The target is an acyl carrier protein from Actinomycetes, possibly one domain of a larger protein. Its binding site is an acidic stretch of loop running into a helix, and the binder is an antibody Fv, with residues numbered sequentially along each chain. Every structure and binding outcome here comes from computation, not experiment.

Target sequence: MSSPPAEERVDRILAIARRILAEPGITADDELTEHGGTSLSIVRIVAETSRTLHLDINPRDLDGTVTVRNLARVATAAA

Starting design: VH: QVQLQESGPGLVAPSQSLSITCTVSGFSLTRLKVNWVRQPPGKGLEWLGMIAATGKTNYNSALKSRLSISKDNSKSQVFLKMNSLHTDDTARYYCARAVRAAPRYWGQGTTVTVSS VL: DIVLTQSPASLSASVGETVTITCRASGNIKGLVAWYQQKQGKSPQLLVYYANRLADGVPSRFSGSGSGTQYSLKINSLQPDDFGSYYCQHIGEISTFGGGTKLEIK

At the start, heavy-chain Arg31, Lys33 and Arg100 form salt bridges with the target's Glu34, Asp30 and Glu23, respectively. The light chain covers the target loop from Ala22 to Gly25.

The first mutant, heavy-chain Ala101 to Arg in CDR-H3, is predicted to bind far more weakly than the starting design. The alanine rests against the target's Gly25, and with arginine the complex cannot be modelled reliably. Positive charge might seem to suit an acidic target, but this spot probably lacks room for so long a side chain.

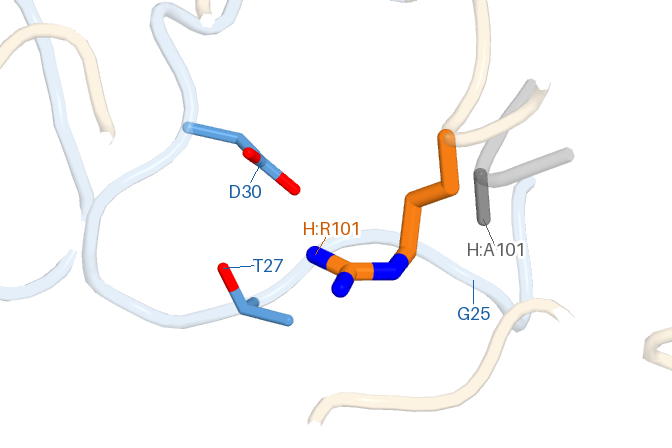
Heavy-chain Ala101 to Arg near the target's Gly25, Thr27 and Asp30, with the old side chain gray, the new one orange and target residues blue. Here and below, any dashes link polar atoms that lie close in one sampled model; the text follows the consensus of the predictions, so the two can differ.

I'd call light-chain Leu32 to Gln with light-chain Glu93 to Lys a heavy loser for predicted binding. Leu32 in CDR-L1 lies against the target's Pro24, and Glu93 in CDR-L3 against its Thr27. The mutant has no dependable binding pose, and the pair alone cannot tell us which mutation is responsible.

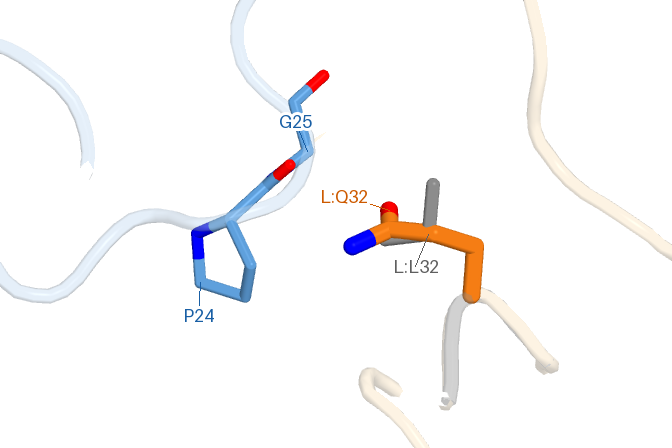
Light-chain Leu32 to Gln, laid onto the earlier design's pose, beside the target's Pro24 and Gly25.

Swapped into the starting design, heavy-chain Ala52 to Tyr boosts predicted binding. In CDR-H2, the alanine only grazes the target's Asp29, whereas tyrosine lies against both Asp29 and Asp30. Heavy-chain Lys56 also gains a salt bridge to Asp29. The ring seems to fill unused space, and this mutant becomes the best design so far.

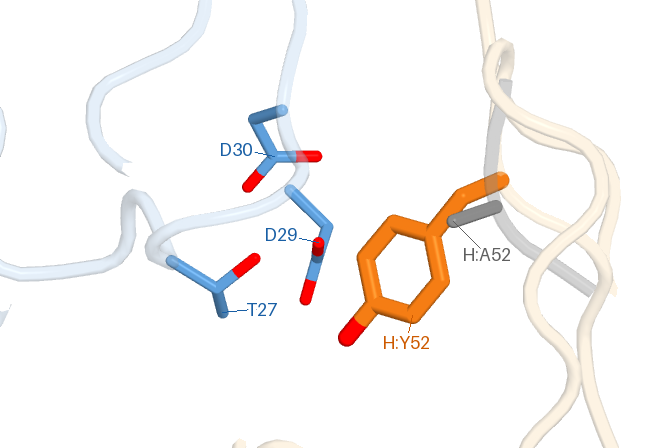
Heavy-chain Ala52 to Tyr beside the target's Thr27, Asp29 and Asp30.

Under heavy-chain Tyr52 to Thr, the computed affinity moves downward. Threonine still meets the target's Asp29 but no longer reaches Asp30. Both side chains carry a hydroxyl, so the size and reach of the ring probably make the difference. Tyrosine stays.

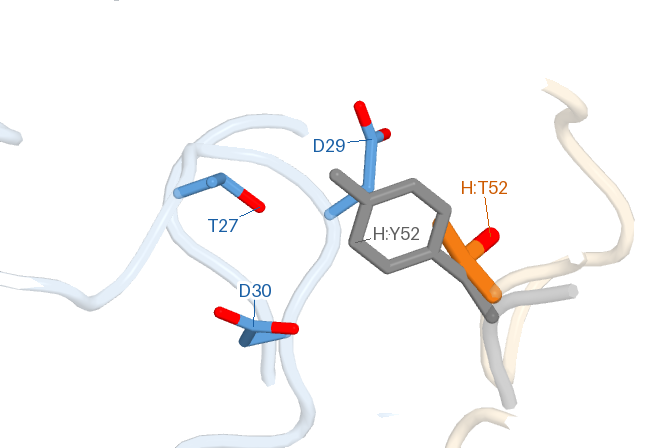
Heavy-chain Tyr52 to Thr beside the target's Thr27, Asp29 and Asp30.

The binder bearing light-chain Tyr50 to Glu is predicted to engage the target far less tightly than the best design so far. This CDR-L2 tyrosine spreads across the target's Glu23, Pro24 and Gly25, hydrogen bonding to Glu23 and the Gly25 backbone. Glutamate yields no trustworthy pose, plausibly because it removes the ring and brings negative charge toward Glu23.

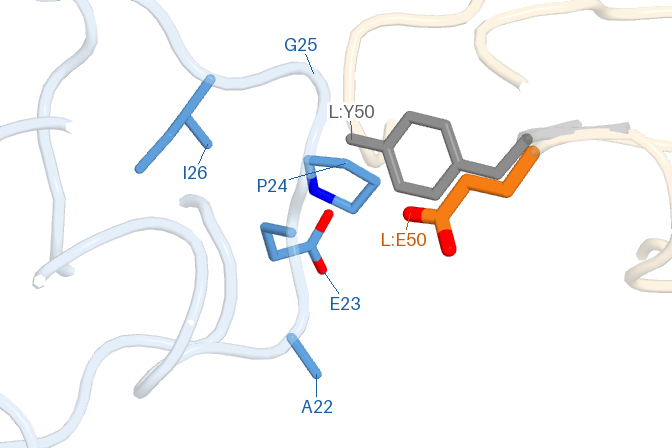
Light-chain Tyr50 to Glu, laid onto the earlier design's pose, along the target's Ala22 to Ile26.

The mutant combining heavy-chain Arg31 to Phe and light-chain Leu32 to Phe is expected to bind much more weakly. Arg31, in CDR-H1, hydrogen bonds to the target's Thr33 and pairs with its Glu34, neither of which phenylalanine's side chain can do. The other new ring may crowd the target's Pro24. With the pose uncertain, the two effects cannot be separated.

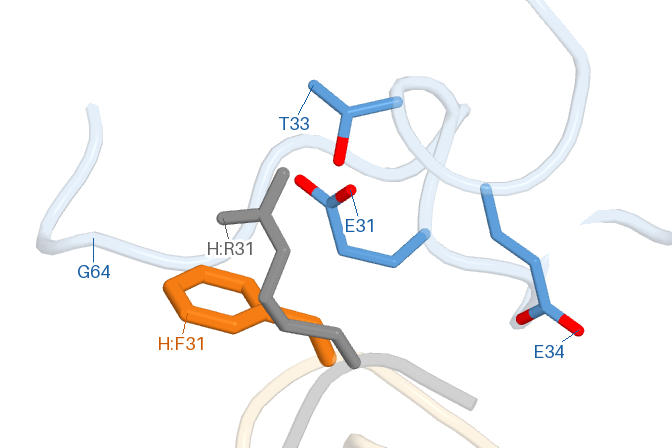
Heavy-chain Arg31 to Phe near the target's Glu31, Thr33 and Glu34.

I'd call light-chain Leu32 to Gln, now on its own, a loser for predicted binding. Again the model cannot place the binder with confidence. Leucine offers the target's Pro24 a nonpolar partner, and a polar amide is likely a poorer match for the proline ring. Glutamine may therefore explain part of the loss seen when it accompanied light-chain Lys93.

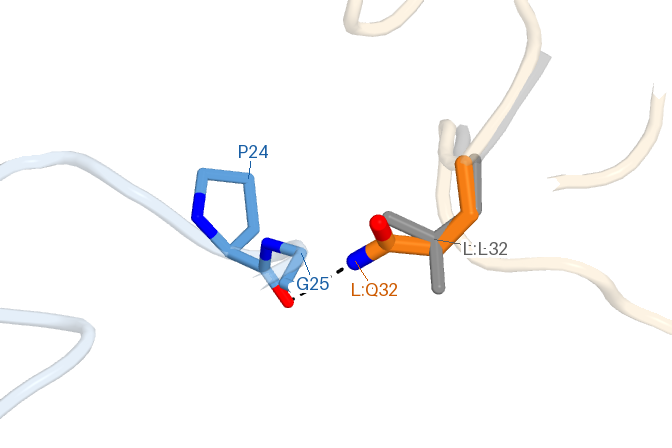
Light-chain Leu32 to Gln beside the target's Pro24 and Gly25.

Swapped into the best design so far, heavy-chain Arg100 to Gln and light-chain Tyr50 to Asn together severely impair predicted binding. Both original residues hold the target's Glu23, the CDR-H3 arginine by a salt bridge and the tyrosine by a hydrogen bond. No reliable pose remains. Losing the charge and the ring at once probably loosens that hold, though the share of each is unknown.

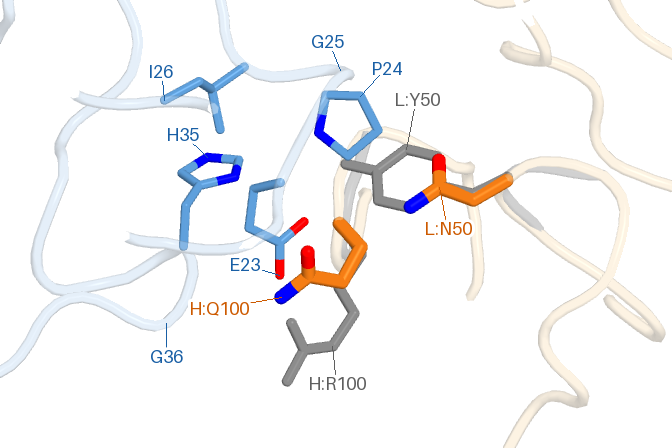
Light-chain Tyr50 to Asn and heavy-chain Arg100 to Gln, laid onto the earlier design's pose, near the target's Glu23 to Ile26, His35 and Gly36.

Under light-chain Tyr50 to Trp, the expected affinity drops sharply, and the binding pose becomes uncertain. Tryptophan is aromatic and can donate a hydrogen bond, but it is bulkier and its donor sits elsewhere. It probably cannot reproduce tyrosine's fit against the target's Glu23 to Gly25.

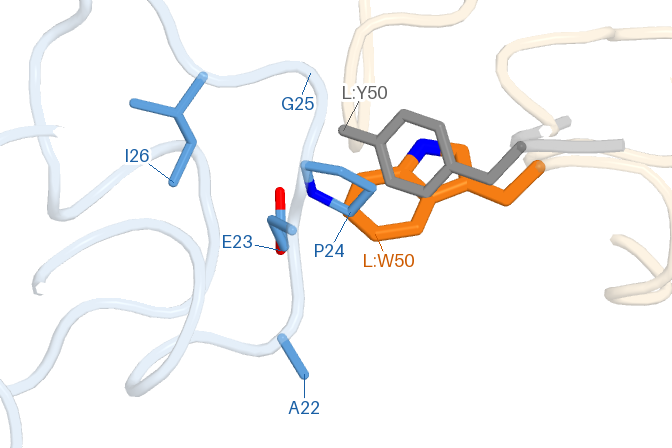
Light-chain Tyr50 to Trp along the target's Ala22 to Ile26.

The binder bearing heavy-chain Leu32 to Asp and light-chain Arg53 to Thr is modelled as engaging the target far less tightly. The CDR-H1 leucine touches the target's Glu34, and the CDR-L2 arginine hydrogen bonds to the backbone of its Ala22. Aspartate could repel Glu34, while threonine may fall short of Ala22. Without a dependable pose, both explanations remain guesses.

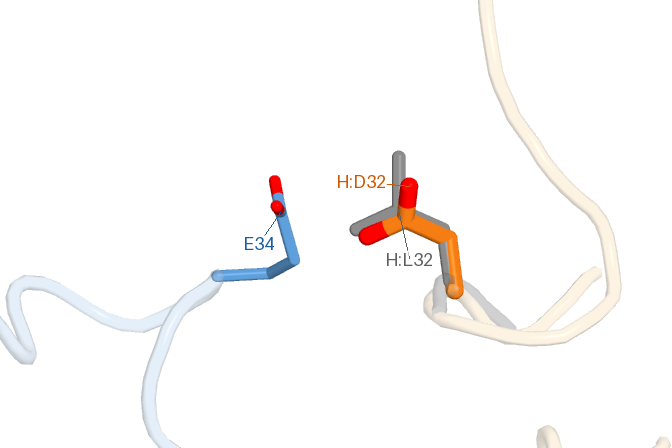
Heavy-chain Leu32 to Asp, laid onto the earlier design's pose, beside the target's Glu34.

The mutant with heavy-chain Ala53 to Asp and light-chain Tyr50 to Leu is predicted to show much weaker binding. Ala53, in CDR-H2, just brushes the target's Glu31, so aspartate risks putting like charges together. Leucine has neither tyrosine's flat ring nor its hydroxyl. Either mutation could explain why no convincing complex emerges.

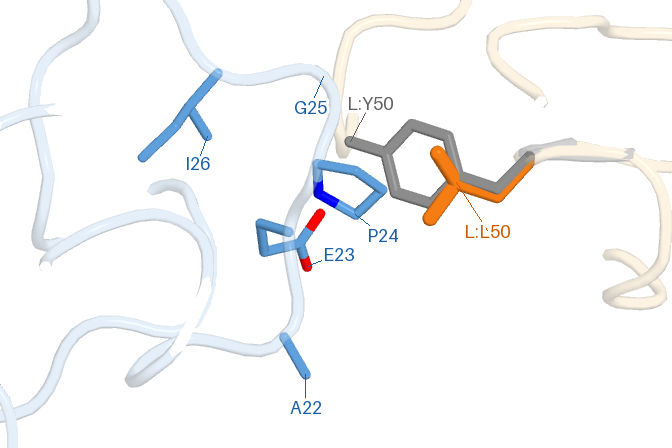
Light-chain Tyr50 to Leu, laid onto the earlier design's pose, along the target's Ala22 to Ile26.

I'd call light-chain Tyr50 to Phe a major loser for predicted binding. Only the hydroxyl is removed, yet the binder can no longer be placed reliably. This suggests that covering the target's Pro24 and Gly25 with a ring is insufficient, and that tyrosine's hydrogen bonding matters too.

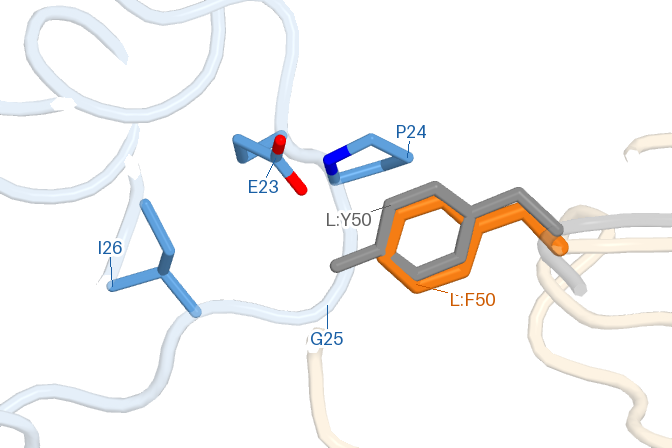
Light-chain Tyr50 to Phe beside the target's Glu23, Pro24, Gly25 and Ile26.

Swapped into the best design so far, heavy-chain Thr54 to Asp impairs predicted binding. This CDR-H2 threonine makes only glancing contact with the target's Asp29, Thr65 and Thr67. The new carboxylate sits close to Asp29, so repulsion is the likely cost. Even a lightly engaged position can be sensitive to charge.

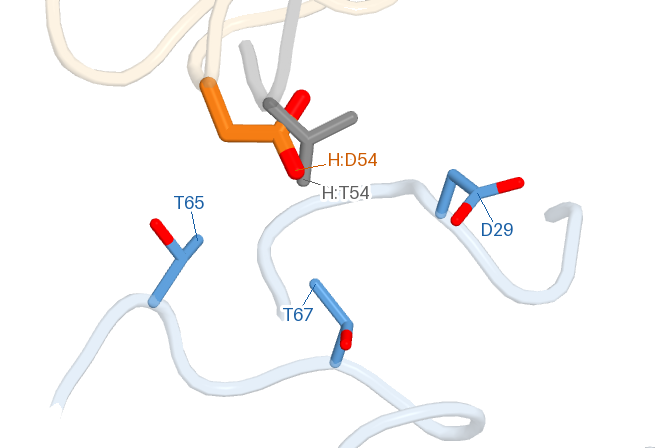
Heavy-chain Thr54 to Asp near the target's Asp29, Thr65 and Thr67.

Under heavy-chain Leu32 to Pro, the computed affinity moves upward. Proline touches the target's Glu34 as leucine did, and the gains appear elsewhere. Heavy-chain Arg97 forms a salt bridge with Glu34, while heavy-chain Arg100 settles against the target's His35 and hydrogen bonds to its backbone. The compact, rigid proline may shape CDR-H1 so that CDR-H3 can approach the helix. This mutant is now the best design so far.

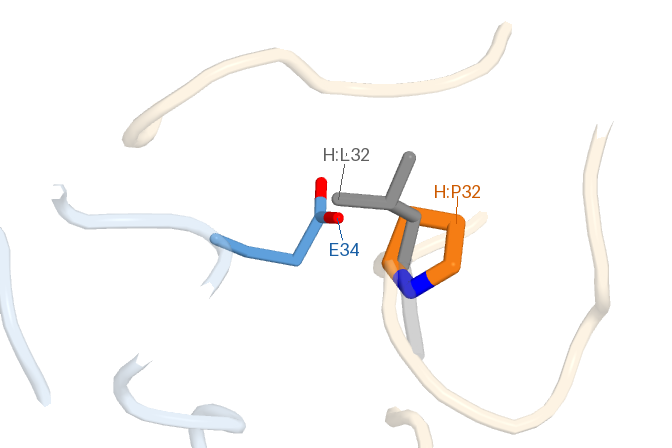
Heavy-chain Leu32 to Pro beside the target's Glu34.

The binder bearing heavy-chain Pro32 to Tyr and heavy-chain Tyr52 to Ala is expected to engage the target less tightly. Tyr32 keeps contact with the target's Glu34, but Ala52 cannot reach its Asp30, and heavy-chain Lys56 loses the salt bridge to Asp29. New hydrogen bonds, from heavy-chain Thr54 to Asp29 and from the heavy-chain Thr30 backbone to the target's Thr65, apparently do not compensate. Both earlier gains are undone together, so neither mutation can take all the blame.

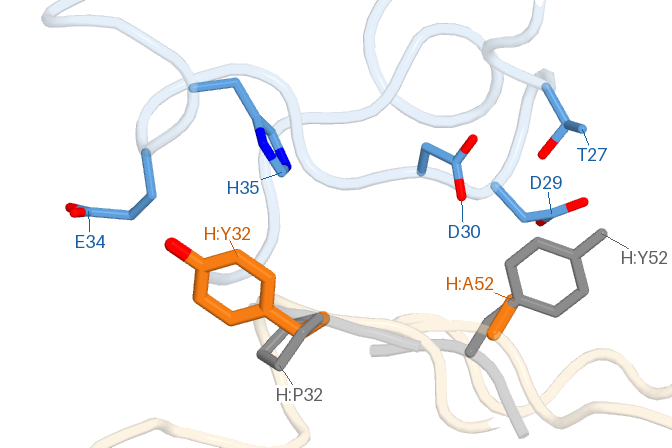
Heavy-chain Tyr52 to Ala and Pro32 to Tyr near the target's Thr27, Asp29, Asp30, Glu34 and His35.

The mutant pairing heavy-chain Arg31 to Lys with light-chain Leu32 to Val is predicted to bind more strongly. Lysine gives up arginine's hydrogen bond to the target's Thr33, but stays against Glu34 and forms a salt bridge with Glu31. Valine meets the target's Gly25 as well as Pro24. Heavy-chain Tyr52 gains a hydrogen bond to Thr27 and light-chain Tyr50 one to His35, although heavy-chain Arg100 loses its bond to the His35 backbone and heavy-chain Lys33 sits less snugly against Asp30. These conservative changes may let the interface settle more closely. The credit belongs to the pair, and both are carried forward.

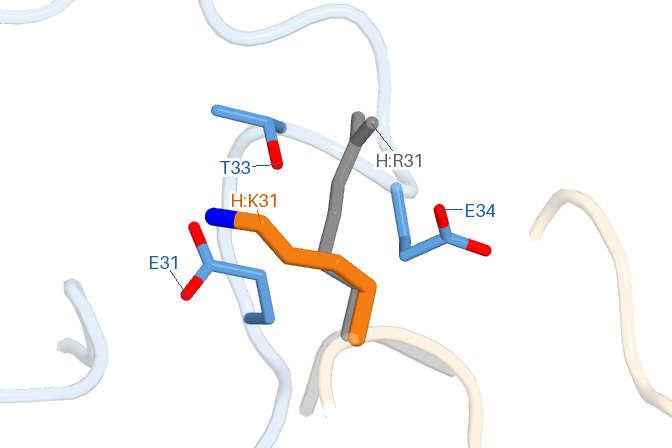
Heavy-chain Arg31 to Lys near the target's Glu31, Thr33 and Glu34.

I'd call heavy-chain Ala53 to Met a loser for predicted binding. Alanine only skims the target's Glu31 and Thr65, while methionine presses against Glu31. However, heavy-chain Lys31 loses its salt bridge to Glu31, and heavy-chain Pro32 parts from Glu34. The added bulk seems to displace more useful contacts, even though heavy-chain Lys33 nestles against Asp30 again.

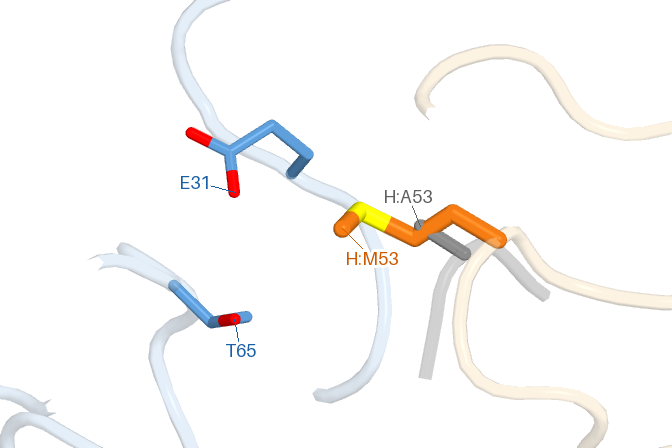
Heavy-chain Ala53 to Met near the target's Glu31 and Thr65.

Swapped into the best design so far, light-chain Tyr50 to Gln greatly impairs predicted binding. Glutamine keeps a hydrogen bond to the target's Glu23, but loses the one to His35 and the ring's broad contact with Glu23 to Gly25. Heavy-chain Ala101 also leaves Gly25, and light-chain Arg53 loses a salt bridge it has by now formed with Glu23. Read alongside the phenylalanine mutant, this suggests that the position needs both ring and hydroxyl.

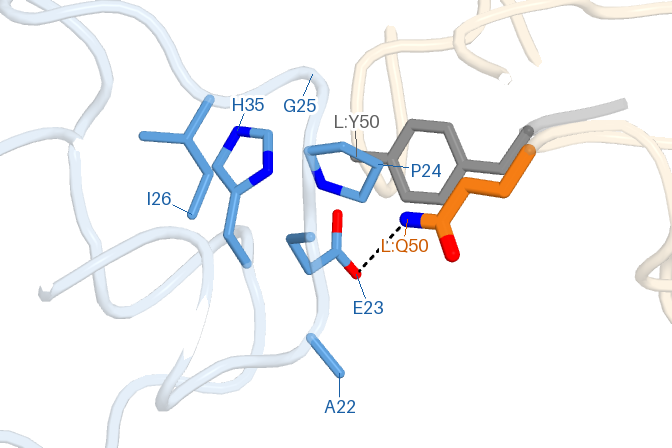
Light-chain Tyr50 to Gln near the target's Ala22 to Ile26 and His35.

The best design overall carries heavy-chain Arg31 to Lys, Leu32 to Pro and Ala52 to Tyr, plus light-chain Leu32 to Val. It is predicted to bind far better than the starting design, with a confidently modelled interface.

Final design: VH: QVQLQESGPGLVAPSQSLSITCTVSGFSLTKPKVNWVRQPPGKGLEWLGMIYATGKTNYNSALKSRLSISKDNSKSQVFLKMNSLHTDDTARYYCARAVRAAPRYWGQGTTVTVSS VL: DIVLTQSPASLSASVGETVTITCRASGNIKGVVAWYQQKQGKSPQLLVYYANRLADGVPSRFSGSGSGTQYSLKINSLQPDDFGSYYCQHIGEISTFGGGTKLEIK

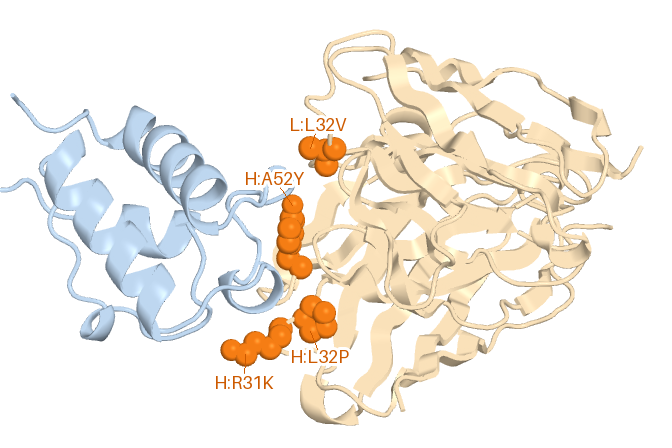
The whole final complex, with the target pale blue, the binder pale orange and the side chains that differ from the start shown as orange spheres.

For this target, the predictions favor a close fit over its Glu23 to Gly25 loop. Light-chain Tyr50 is central, and no replacement tried matches it. Beside it, they favor a modest nonpolar side chain at light-chain 32 and alanine over arginine at heavy-chain 101. Tyrosine at heavy-chain 52 spans the target's Thr27, Asp29 and Asp30, while proline at heavy-chain 32 appears to help its neighbors reach the helix.

The favored design also meets the target's acids with positive charges. Heavy-chain Lys31 pairs with Glu31, Lys33 with Asp30, Lys56 with Asp29 and Arg97 with Glu34, while heavy-chain Arg100 and light-chain Arg53 share Glu23, though none of these salt bridges is tested in isolation. The predictions argue against adding carboxylates near the target's acids, putting a polar amide against its Pro24, or placing long side chains at heavy-chain 53 and 101.